Engineer: The target is a RinA-family phage transcriptional activator from Anaerovibrio, possibly just one domain of it: MRKPADKRIRTVEWVLYNEQVLRVAVEEERERETVDTGKDPTARTAVRHATPIKSLMVEGREILKPEKWLHMLELVHEHIPKGDMKNVLQARYKRREHYRVTCRKLCMSQSKYQNTIRRIREYAQMVAIQEGLIKIVE

The starting binder is an antibody Fv: VH: QVQLQQSGPELVRPGASVKISCKASGYTFTSYIMNWVKQRPGQGLEWIGWIFVFNGDTKYNEKFKGKATLTVDKSSSTAFMQLSSLTSEDSAVYFCATRDLSLEEYWGQGTTVTVSS VL: DIVMTQAAFSNPVTLGTSASISCRSSKSLVESPDYIMLYWYLQRPGQSPQLLIYRASKRASGVPDRFSGSGSGTDFALRISRVEAEDVGVYYCGQNLDGSWTFGTGTKLELK

Co-folded model of the target and the binder:
């Protein structure tokens, strides 16, 4: 009998993998808002500051606070320093590279790779909690 | 409020070692890089190295390998830099620095090390 | 080794006018379009350095909008509009392209 998956971990993992898809969805929503307000004849508000997007449906998944999730990704990529952890972060989540290729390129054992992935997930989860995107559950 | 409080001034003899501390408060110490920077009197900034407190990884400026050793004590939220085999070239102000989740950067007040015969 | 080059002094400026400080790197600092690994710092007399600009053009939190960064590749500039007395100090550019930091030698902002 499997334990229930922690849904907060699944959201963090999905966002790590799907940065570009999420970014495009946010950009498209902003364009829709601009087009709608661009039909407004008043010159005073030709460019409106958009309010934060509350949620988006992205590939059948509801993403709450999608702009804050993109900010979480920015923080993860900014704060993880260059080295093995950064190299694995970029290989797995930006390039979606198969682990065997990454292990060969980095001269890294599969167990070290898996431990590095676990560390990346833990770090991203910590950042998401600190940003108020997920809550600590008992 | 984020604060980095460094240990006080050090007057040391050539050939000795010194250990400088940087105590962090007001943020999650384990989430960030701690950088160390040297500044000799009237001169610019020289990066020594960093430690990623999250996992203990370090990187050093090649010039400081064998001179500086970076460590942390997570339980006291304190970063340390040890300088060994001191010479007059090591007389400087040494800073610790980190960045929080708001991408604000915080610097310690500096620790003056004077190497004197 | 990435060398960061700055002039030691800016052209002297009058309070309330603008200043520009240049920085050149020996290698392109562009990691990707959103990641230009160039940073600007101010060190006021007797103080620790303060981050002004990260990733070439992004203003750090709490930094006034009269500070702006520009440039890409190897040539960068920090612009200060409406210079104030508290802007006096030494400005450093720094790079972190490969995980190592190097700083320029600093440019002192002078007032007339």
């Amino acid at each position: 009998m499997r334990k229930p998956a922690d849904k907060r971990i699944r959201t963090v993992e999905w966002v790590l993998y799907n940065e570009q898809v999420l970014r495009v969805a946010v950009e498209e929503e902003r364009e829709r808002e601009t087009v709608d307000t661009g039909k407004d004849p008043t010159a005073r508000t030709a460019v409106r500051h958009a309010t934060p997007i509350k949620s988006l449906m992205v590939e059948g998944r509801e993403i709450l606070k999608p702009e804050k999730w993109l900010h979480m990704l920015e923080l993860v990529h900014e704060h993880i320093p260059k080295g093995d952890m950064k190299n694995v972060l970029q290989a797995r989540y930006k390039r979606r590279e198969h682990y065997r290729v990454t292990c060969r390129k980095l001269c890294m054992s599969q167990s070290k790779y898996q431990n590095t992935i676990r560390r990346i997930r833990e770090y991203a989860q910590m950042v998401a909690i600190q940003e108020g995107l997920i809550k600590i559950v008992e | 409020q984020v604060q980095l409080q460094q240990s006080g001034p050090e007057l040391v003899r050539p050939g000795a070692s010194v250990k400088i501390s940087c105590k962090a408060s007001g943020y999650t110490f384990t989430s960030y890089i701690m950088n160390w920077v040297k500044q000799r009197p009237g001169q610019g900034l020289e990066w020594i190295g960093w430690i990623f407190v999250f996992n203990g990884d370090t990187k050093y400026n090649e010039k400081f390998k064998g001179k500086a050793t970076l460590t942390v004590d997570k339980s006291s939220s304190t970063a340390f830099m040890q300088l060994s085999s001191l010479t007059s070239e090591d007389s400087a102000v040494y800073f610790c620095a980190t960045r929080d989740l708001s991408l604000e950067e915080y610097w310690g007040q500096g620790t003056t090390v004077t190497v004197s015969s | 080794d990435i060398v960061m080059t700055q002039a030691a002094f800016s052209n002297p400026v009058t309070l309330g006018t603008s200043a520009s400080i240049s920085c050149r790197s020996s290698k392109s600092l562009v990691e990707s379009p959103d990641y230009i690994m160039l940073y600007w710092y101010l060190q006021r007399p007797g103080q620790s350095p303060q981050l002004l600009i990260y990733r070439a053009s992004k203003r750090a939190s709490g930094v006034p909008d009269r500070f702006s960064g520009s440039g890409s590749g190897t040539d960068f500039a920090l612009r200060i509009s409406r210079v104030e007395a508290e802007d006096v100090g030494v400005y450093y550019c720094g790079q972190n392209l490969d995980g190592s930091w190097t700083f320029g030698t600093g440019t002192k902002l002078e007032l007339k």

Where do they meet?

Analyst: All structures and binding outcomes here are computed, not measured. Numbering runs sequentially along each chain; antibody residues are marked VH or VL, and unmarked residues are the target's.

The site combines helical residues, including Leu75, Glu78, His79, Met85, Arg119, Tyr123, Met126, Val127 and Gln130, with a loop of Ile80, Pro81 and Lys82. VH supplies the hydrophobic packing, while VL makes polar contacts at Glu74 and Lys82.

Engineer: What does VL Tyr39→Pro, in CDR-L1, do?

Analyst: Predicted binding is about the same. The tyrosine only grazes Glu78, and proline makes no lasting contact. Elsewhere, VH Tyr32 loses its hydrogen bond to Gln130 and VH Phe54 its packing against Arg119, apparently at little cost. The starting design remains the current lead.

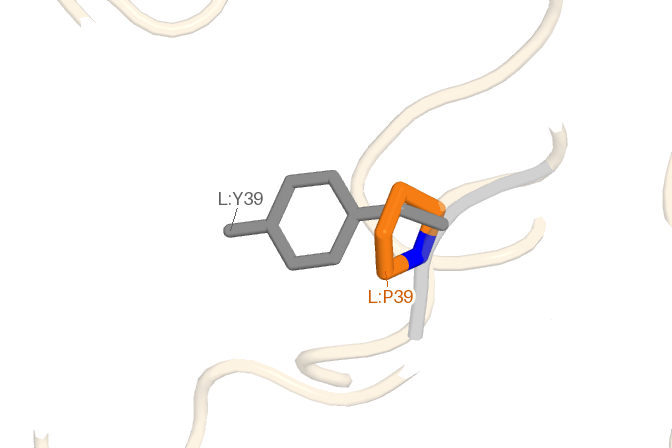
VL Tyr39→Pro, with the old binder laid onto the new pose: old side chain gray, new orange, and no target residue, otherwise blue, near enough to draw. Here and below, any dashes link polar atoms that lie close in one sampled model; only those that persist from model to model count as bonds in the text.

Engineer: And VL Leu97→Ala with VL Asp98→Glu, in CDR-L3?

Analyst: The pair is predicted to bind much as before and is not kept. VL residue 97 hydrogen-bonds to Lys82 through its backbone, which alanine preserves, and either acid merely brushes that lysine. VH Tyr32 and VH Leu101 lose their contacts with Gln130.

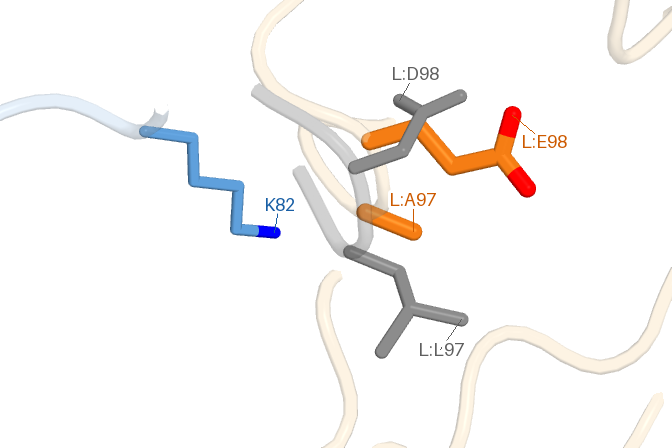
VL Leu97→Ala and VL Asp98→Glu beside target Lys82.

Engineer: What about VL Asp98→Asn alone?

Analyst: It leaves predicted binding essentially unchanged, so the current lead stands. Both side chains touch Lys82 only lightly, suggesting that this negative charge contributes little in the present pose.

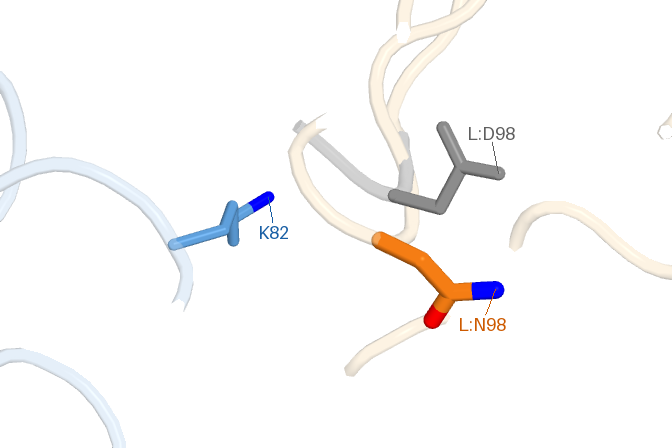
VL Asp98→Asn beside target Lys82.

Engineer: The next round combines VH Phe52→Tyr, VH Arg99→Trp and VL Glu31→Arg.

Analyst: That variant is predicted to bind far worse. In the current lead, VH Phe52 in CDR-H2 rests against Pro81, Met85 and Tyr123, while VH Arg99 and VL Glu31 form salt bridges with Glu78 and Lys82, respectively. The variant cannot be placed reliably. Losing both charge pairs or adding a hydroxyl to a hydrophobic patch could each be responsible.

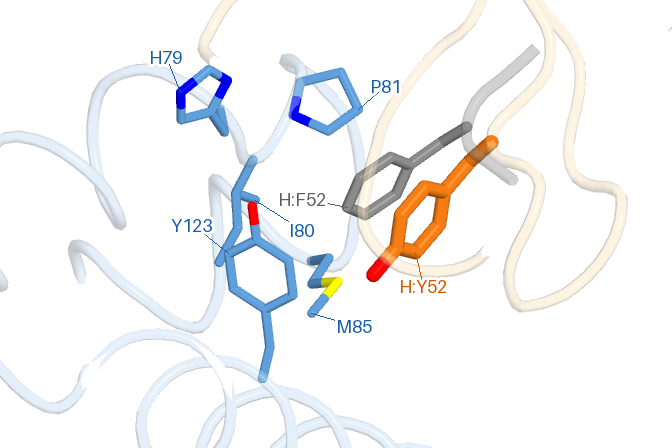
VH Phe52→Tyr laid onto the earlier pose, with target Pro81, Met85 and Tyr123.

Engineer: How do VH Thr28→Leu and VH Phe52→Val fare?

Analyst: They are predicted to impair binding severely, leaving no trustworthy model of the complex. VH Thr28, in CDR-H1, only skims Gln130. Valine may be too short to replace the ring against Pro81, Met85 and Tyr123, though the effects cannot be separated.

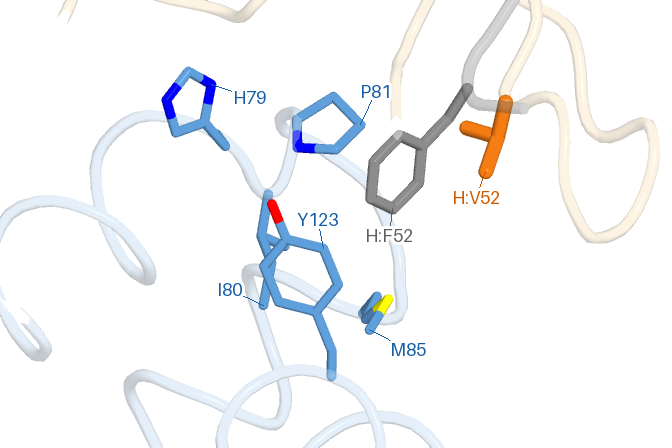
VH Phe52→Val laid onto the earlier pose, near target Pro81, Met85 and Tyr123.

Engineer: And VH Phe52→Leu with VH Leu101→Tyr?

Analyst: This design is also predicted to bind far worse, and its contacts are uncertain. VH Leu101, in CDR-H3, normally lies against Leu75, Val127 and Gln130. Tyrosine might bury an unpartnered hydroxyl there, or leucine at VH 52 might lack the flat face that suits Pro81.

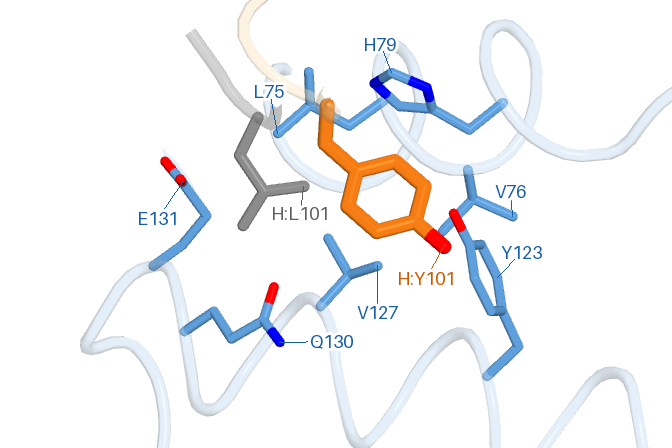
VH Leu101→Tyr laid onto the earlier pose, with target Leu75, His79, Val127 and Gln130.

Engineer: What happens with VH Phe54→Leu, in CDR-H2?

Analyst: By itself, it is predicted to impair binding greatly. The phenylalanine spreads across Met85, Arg119, Tyr123 and Met126, whereas the leucine variant has no dependable pose. Since leucine is hydrophobic too, the ring's size and shape probably matter.

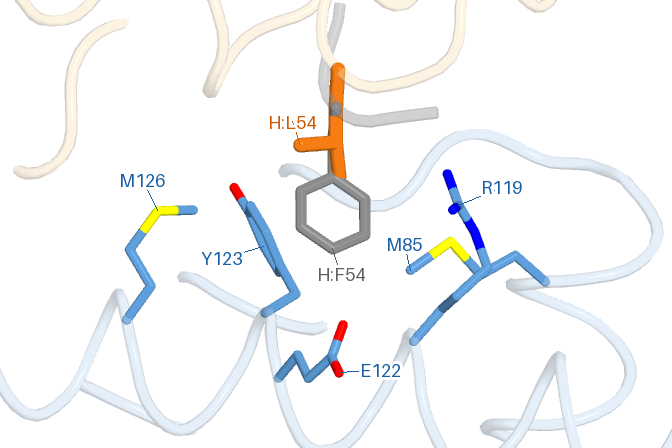
VH Phe54→Leu with target Met85, Arg119, Tyr123 and Met126.

Engineer: Next is VH Leu101→Gly with VL Gly99→Lys.

Analyst: Predicted binding is far worse, with no clear docking arrangement. Glycine removes the side chain covering Leu75 and Val127. VL Gly99, in CDR-L3, sits just within reach of Lys82, so lysine there could add repulsion. Either might explain the loss.

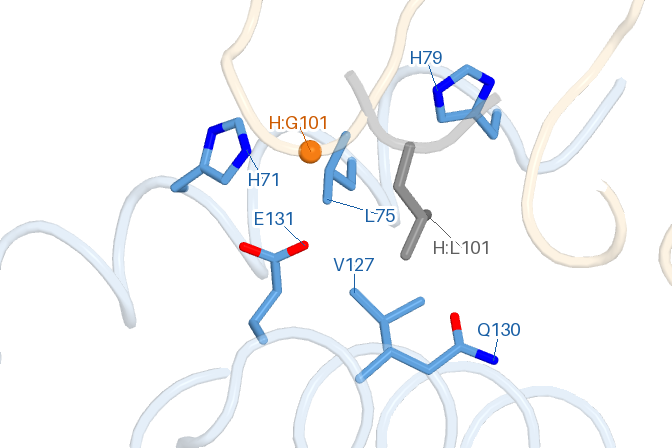
VH Leu101→Gly with target Leu75, Val127 and Gln130.

Engineer: What about VH Trp50→Ile with VL Gly99→Asp?

Analyst: The variant is predicted to bind worse, so the starting design is still the current lead. VH Trp50, in CDR-H2, presses against Pro81, and isoleucine offers less surface. Aspartate near Lys82 sounds attractive, but the pose is too uncertain to show whether they pair.

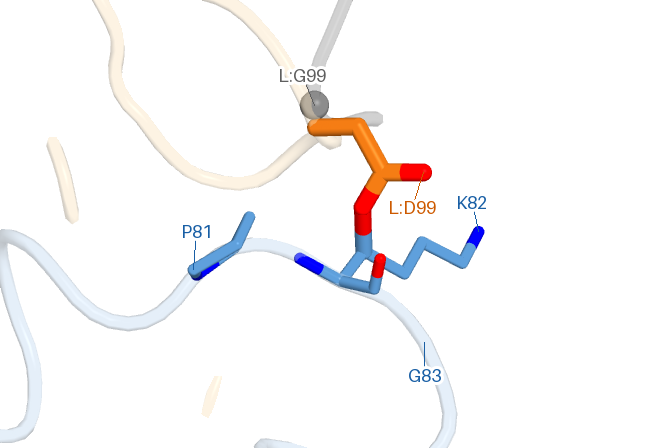
VL Gly99→Asp with target Pro81, Lys82 and Gly83.

Engineer: And VH Phe52→Tyr, VL Glu31→Phe and VL Gly99→Ser together?

Analyst: They are predicted to impair binding heavily, and the new contacts are unresolved. As in the earlier round with VH Phe52→Tyr, the acid that pairs with Lys82 also disappears, so the hydroxyl cannot be singled out. Serine's effect near Lys82 is unknown.

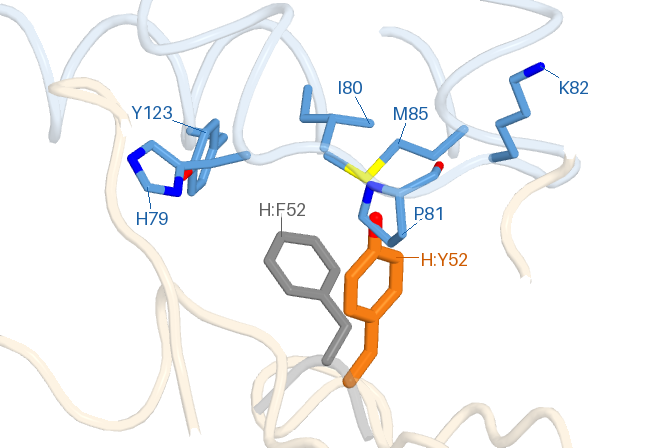
VH Phe52→Tyr laid onto the earlier pose, with target Pro81, Lys82, Met85 and Tyr123.

Engineer: What does VH Leu101→Phe do?

Analyst: It is predicted to improve binding, and this becomes the current lead. Phenylalanine retains leucine's contacts with Leu75, Val127 and Gln130 and adds packing against His79. The larger ring plausibly fills the space more fully. The similar tyrosine appeared in a much poorer variant, but it carried a hydroxyl and came with VH Phe52→Leu.

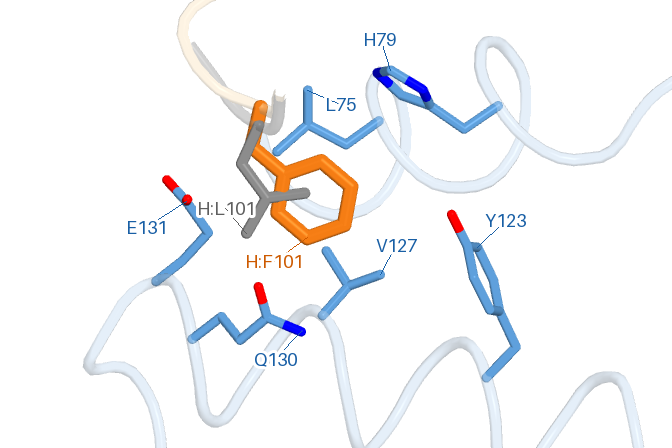
VH Leu101→Phe with target Leu75, His79, Val127 and Gln130.

Engineer: On that background, how about VH Thr30→Glu, VL Asp34→Asn and VL Met37→Tyr?

Analyst: The combination is predicted to bind better, and all three carry forward. VH residue 30 grazes Met126 before and after. In CDR-L1, VL residue 34 makes no persistent contact either way, and the new VL Tyr37 just reaches Lys82. These contacts do not explain the gain.

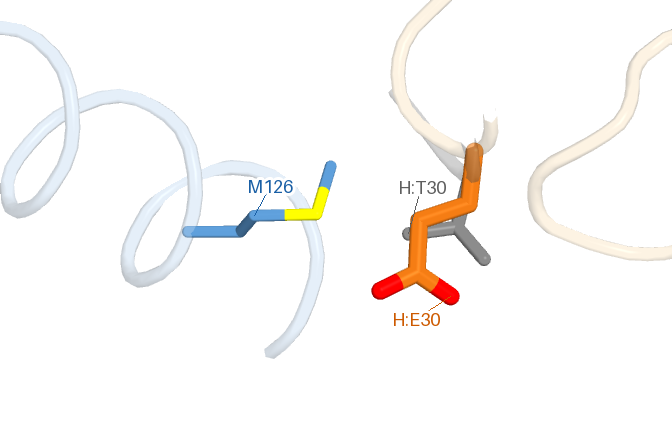
VH Thr30→Glu beside target Met126.

Engineer: The next round pairs VH Asp100→Gln with VL Gly99→Trp.

Analyst: Together they are predicted to improve binding, and both join the current lead. Where glycine hardly met Lys82, tryptophan lies along Glu78, His79, Ile80, Pro81 and Lys82. VH Glu30 also settles against Met126.

There are costs. The backbone hydrogen bond from VH residue 100 to His79 fades to a light touch, VH Phe101 stops packing against Gln130, and VH Lys74 approaches the similarly charged Arg119. Lys82 loses its salt bridge to VL Glu31 and its hydrogen bond to VL Leu97. The broad indole may outweigh all this, although neither substitution is tested alone.

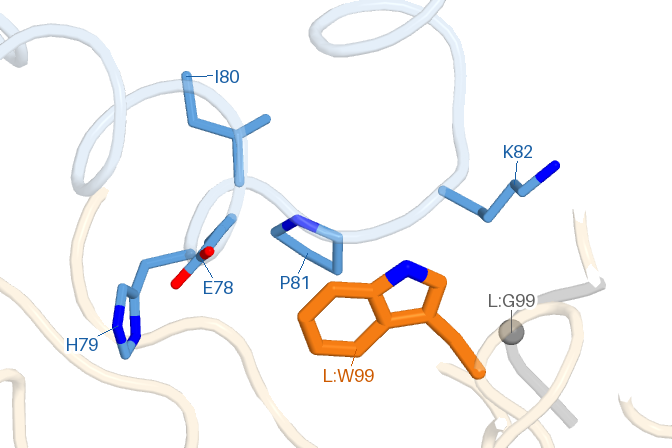
VL Gly99→Trp with target Glu78 through Lys82.

Engineer: What about VH Thr28→Tyr with VH Trp50→Leu?

Analyst: That design is predicted to bind far worse, with no credible placement. In the current lead, VH Thr28 nestles against Gln130 and VH Trp50 against Pro81. Tyrosine might crowd the glutamine. Both variants that shrink VH Trp50 fare poorly, hinting that its ring matters, but each includes another substitution.

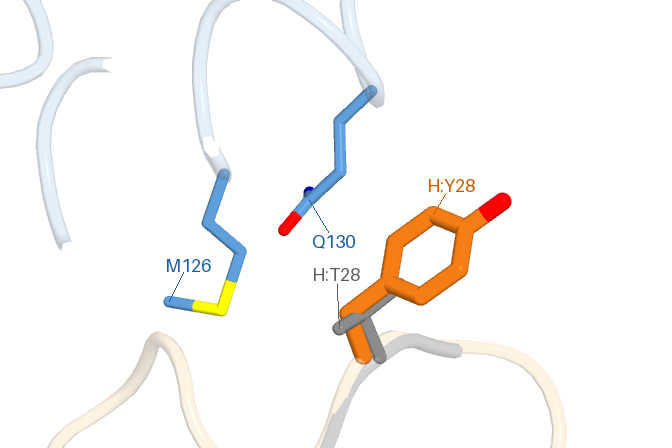
VH Thr28→Tyr laid onto the earlier pose, with target Met126 and Gln130.

Engineer: And VH Phe52→Ile, VH Asn55→Tyr and VL Tyr35→Glu?

Analyst: These are predicted to impair binding sharply and are dropped. Beforehand, VH Phe52 sits against Ile80, Pro81 and Tyr123, VH Asn55 brushes Met85 and Arg119, and VL Tyr35 skims Glu78. Lost ring packing, crowding and repulsion from Glu78 are all possible, but no reliable structure distinguishes them.

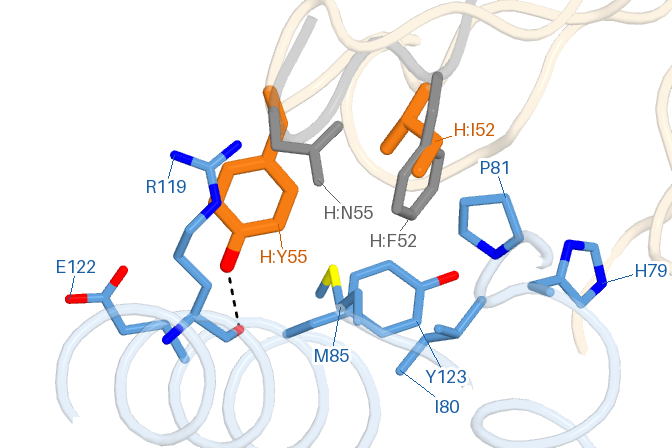
VH Asn55→Tyr and VH Phe52→Ile with target Ile80, Pro81, Met85, Arg119 and Tyr123.

Engineer: Which design is best overall?

Analyst: The current lead, which is predicted to bind far better than the start: VH: QVQLQQSGPELVRPGASVKISCKASGYTFESYIMNWVKQRPGQGLEWIGWIFVFNGDTKYNEKFKGKATLTVDKSSSTAFMQLSSLTSEDSAVYFCATRQFSLEEYWGQGTTVTVSS VL: DIVMTQAAFSNPVTLGTSASISCRSSKSLVESPNYIYLYWYLQRPGQSPQLLIYRASKRASGVPDRFSGSGSGTDFALRISRVEAEDVGVYYCGQNLDWSWTFGTGTKLELK

It carries VH Thr30→Glu, VH Asp100→Gln, VH Leu101→Phe, VL Asp34→Asn, VL Met37→Tyr and VL Gly99→Trp. Its interface is modelled with confidence, and Lys82 now forms a salt bridge with VL Asp98.

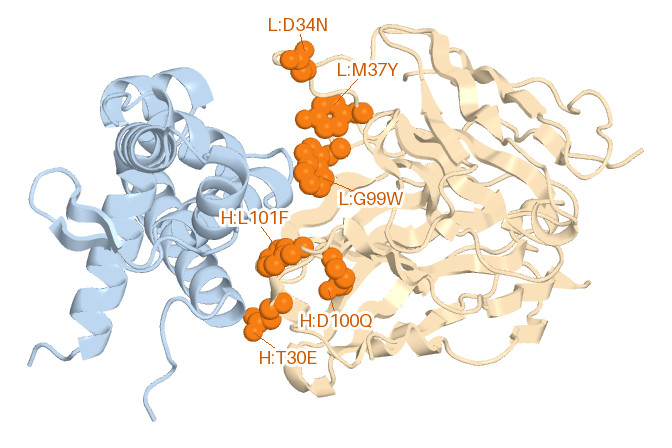
The final complex, with the target pale blue, the binder pale orange and substituted side chains as orange spheres.

Engineer: So what does this target want from a binder?

Analyst: The predictions favor aromatic packing over the Pro81 loop and neighbouring helices. The clearest evidence, from single substitutions, supports phenylalanine over leucine at VH 54, against Met85, Tyr123 and Met126, and at VH 101, against Leu75, His79 and Val127. Combined substitutions suggest keeping VH Trp50 and VH Phe52 around Pro81 and placing tryptophan at VL 99 along Glu78 to Lys82.

An acidic partner for Lys82 appears in both the starting and final designs, though its position can shift. VL 39, 97 and 98 tolerate the substitutions tried on the starting design. The predictions argue against trading the central rings for smaller aliphatic side chains and, less certainly, against adding hydroxyls to them or putting positive charge beside Lys82.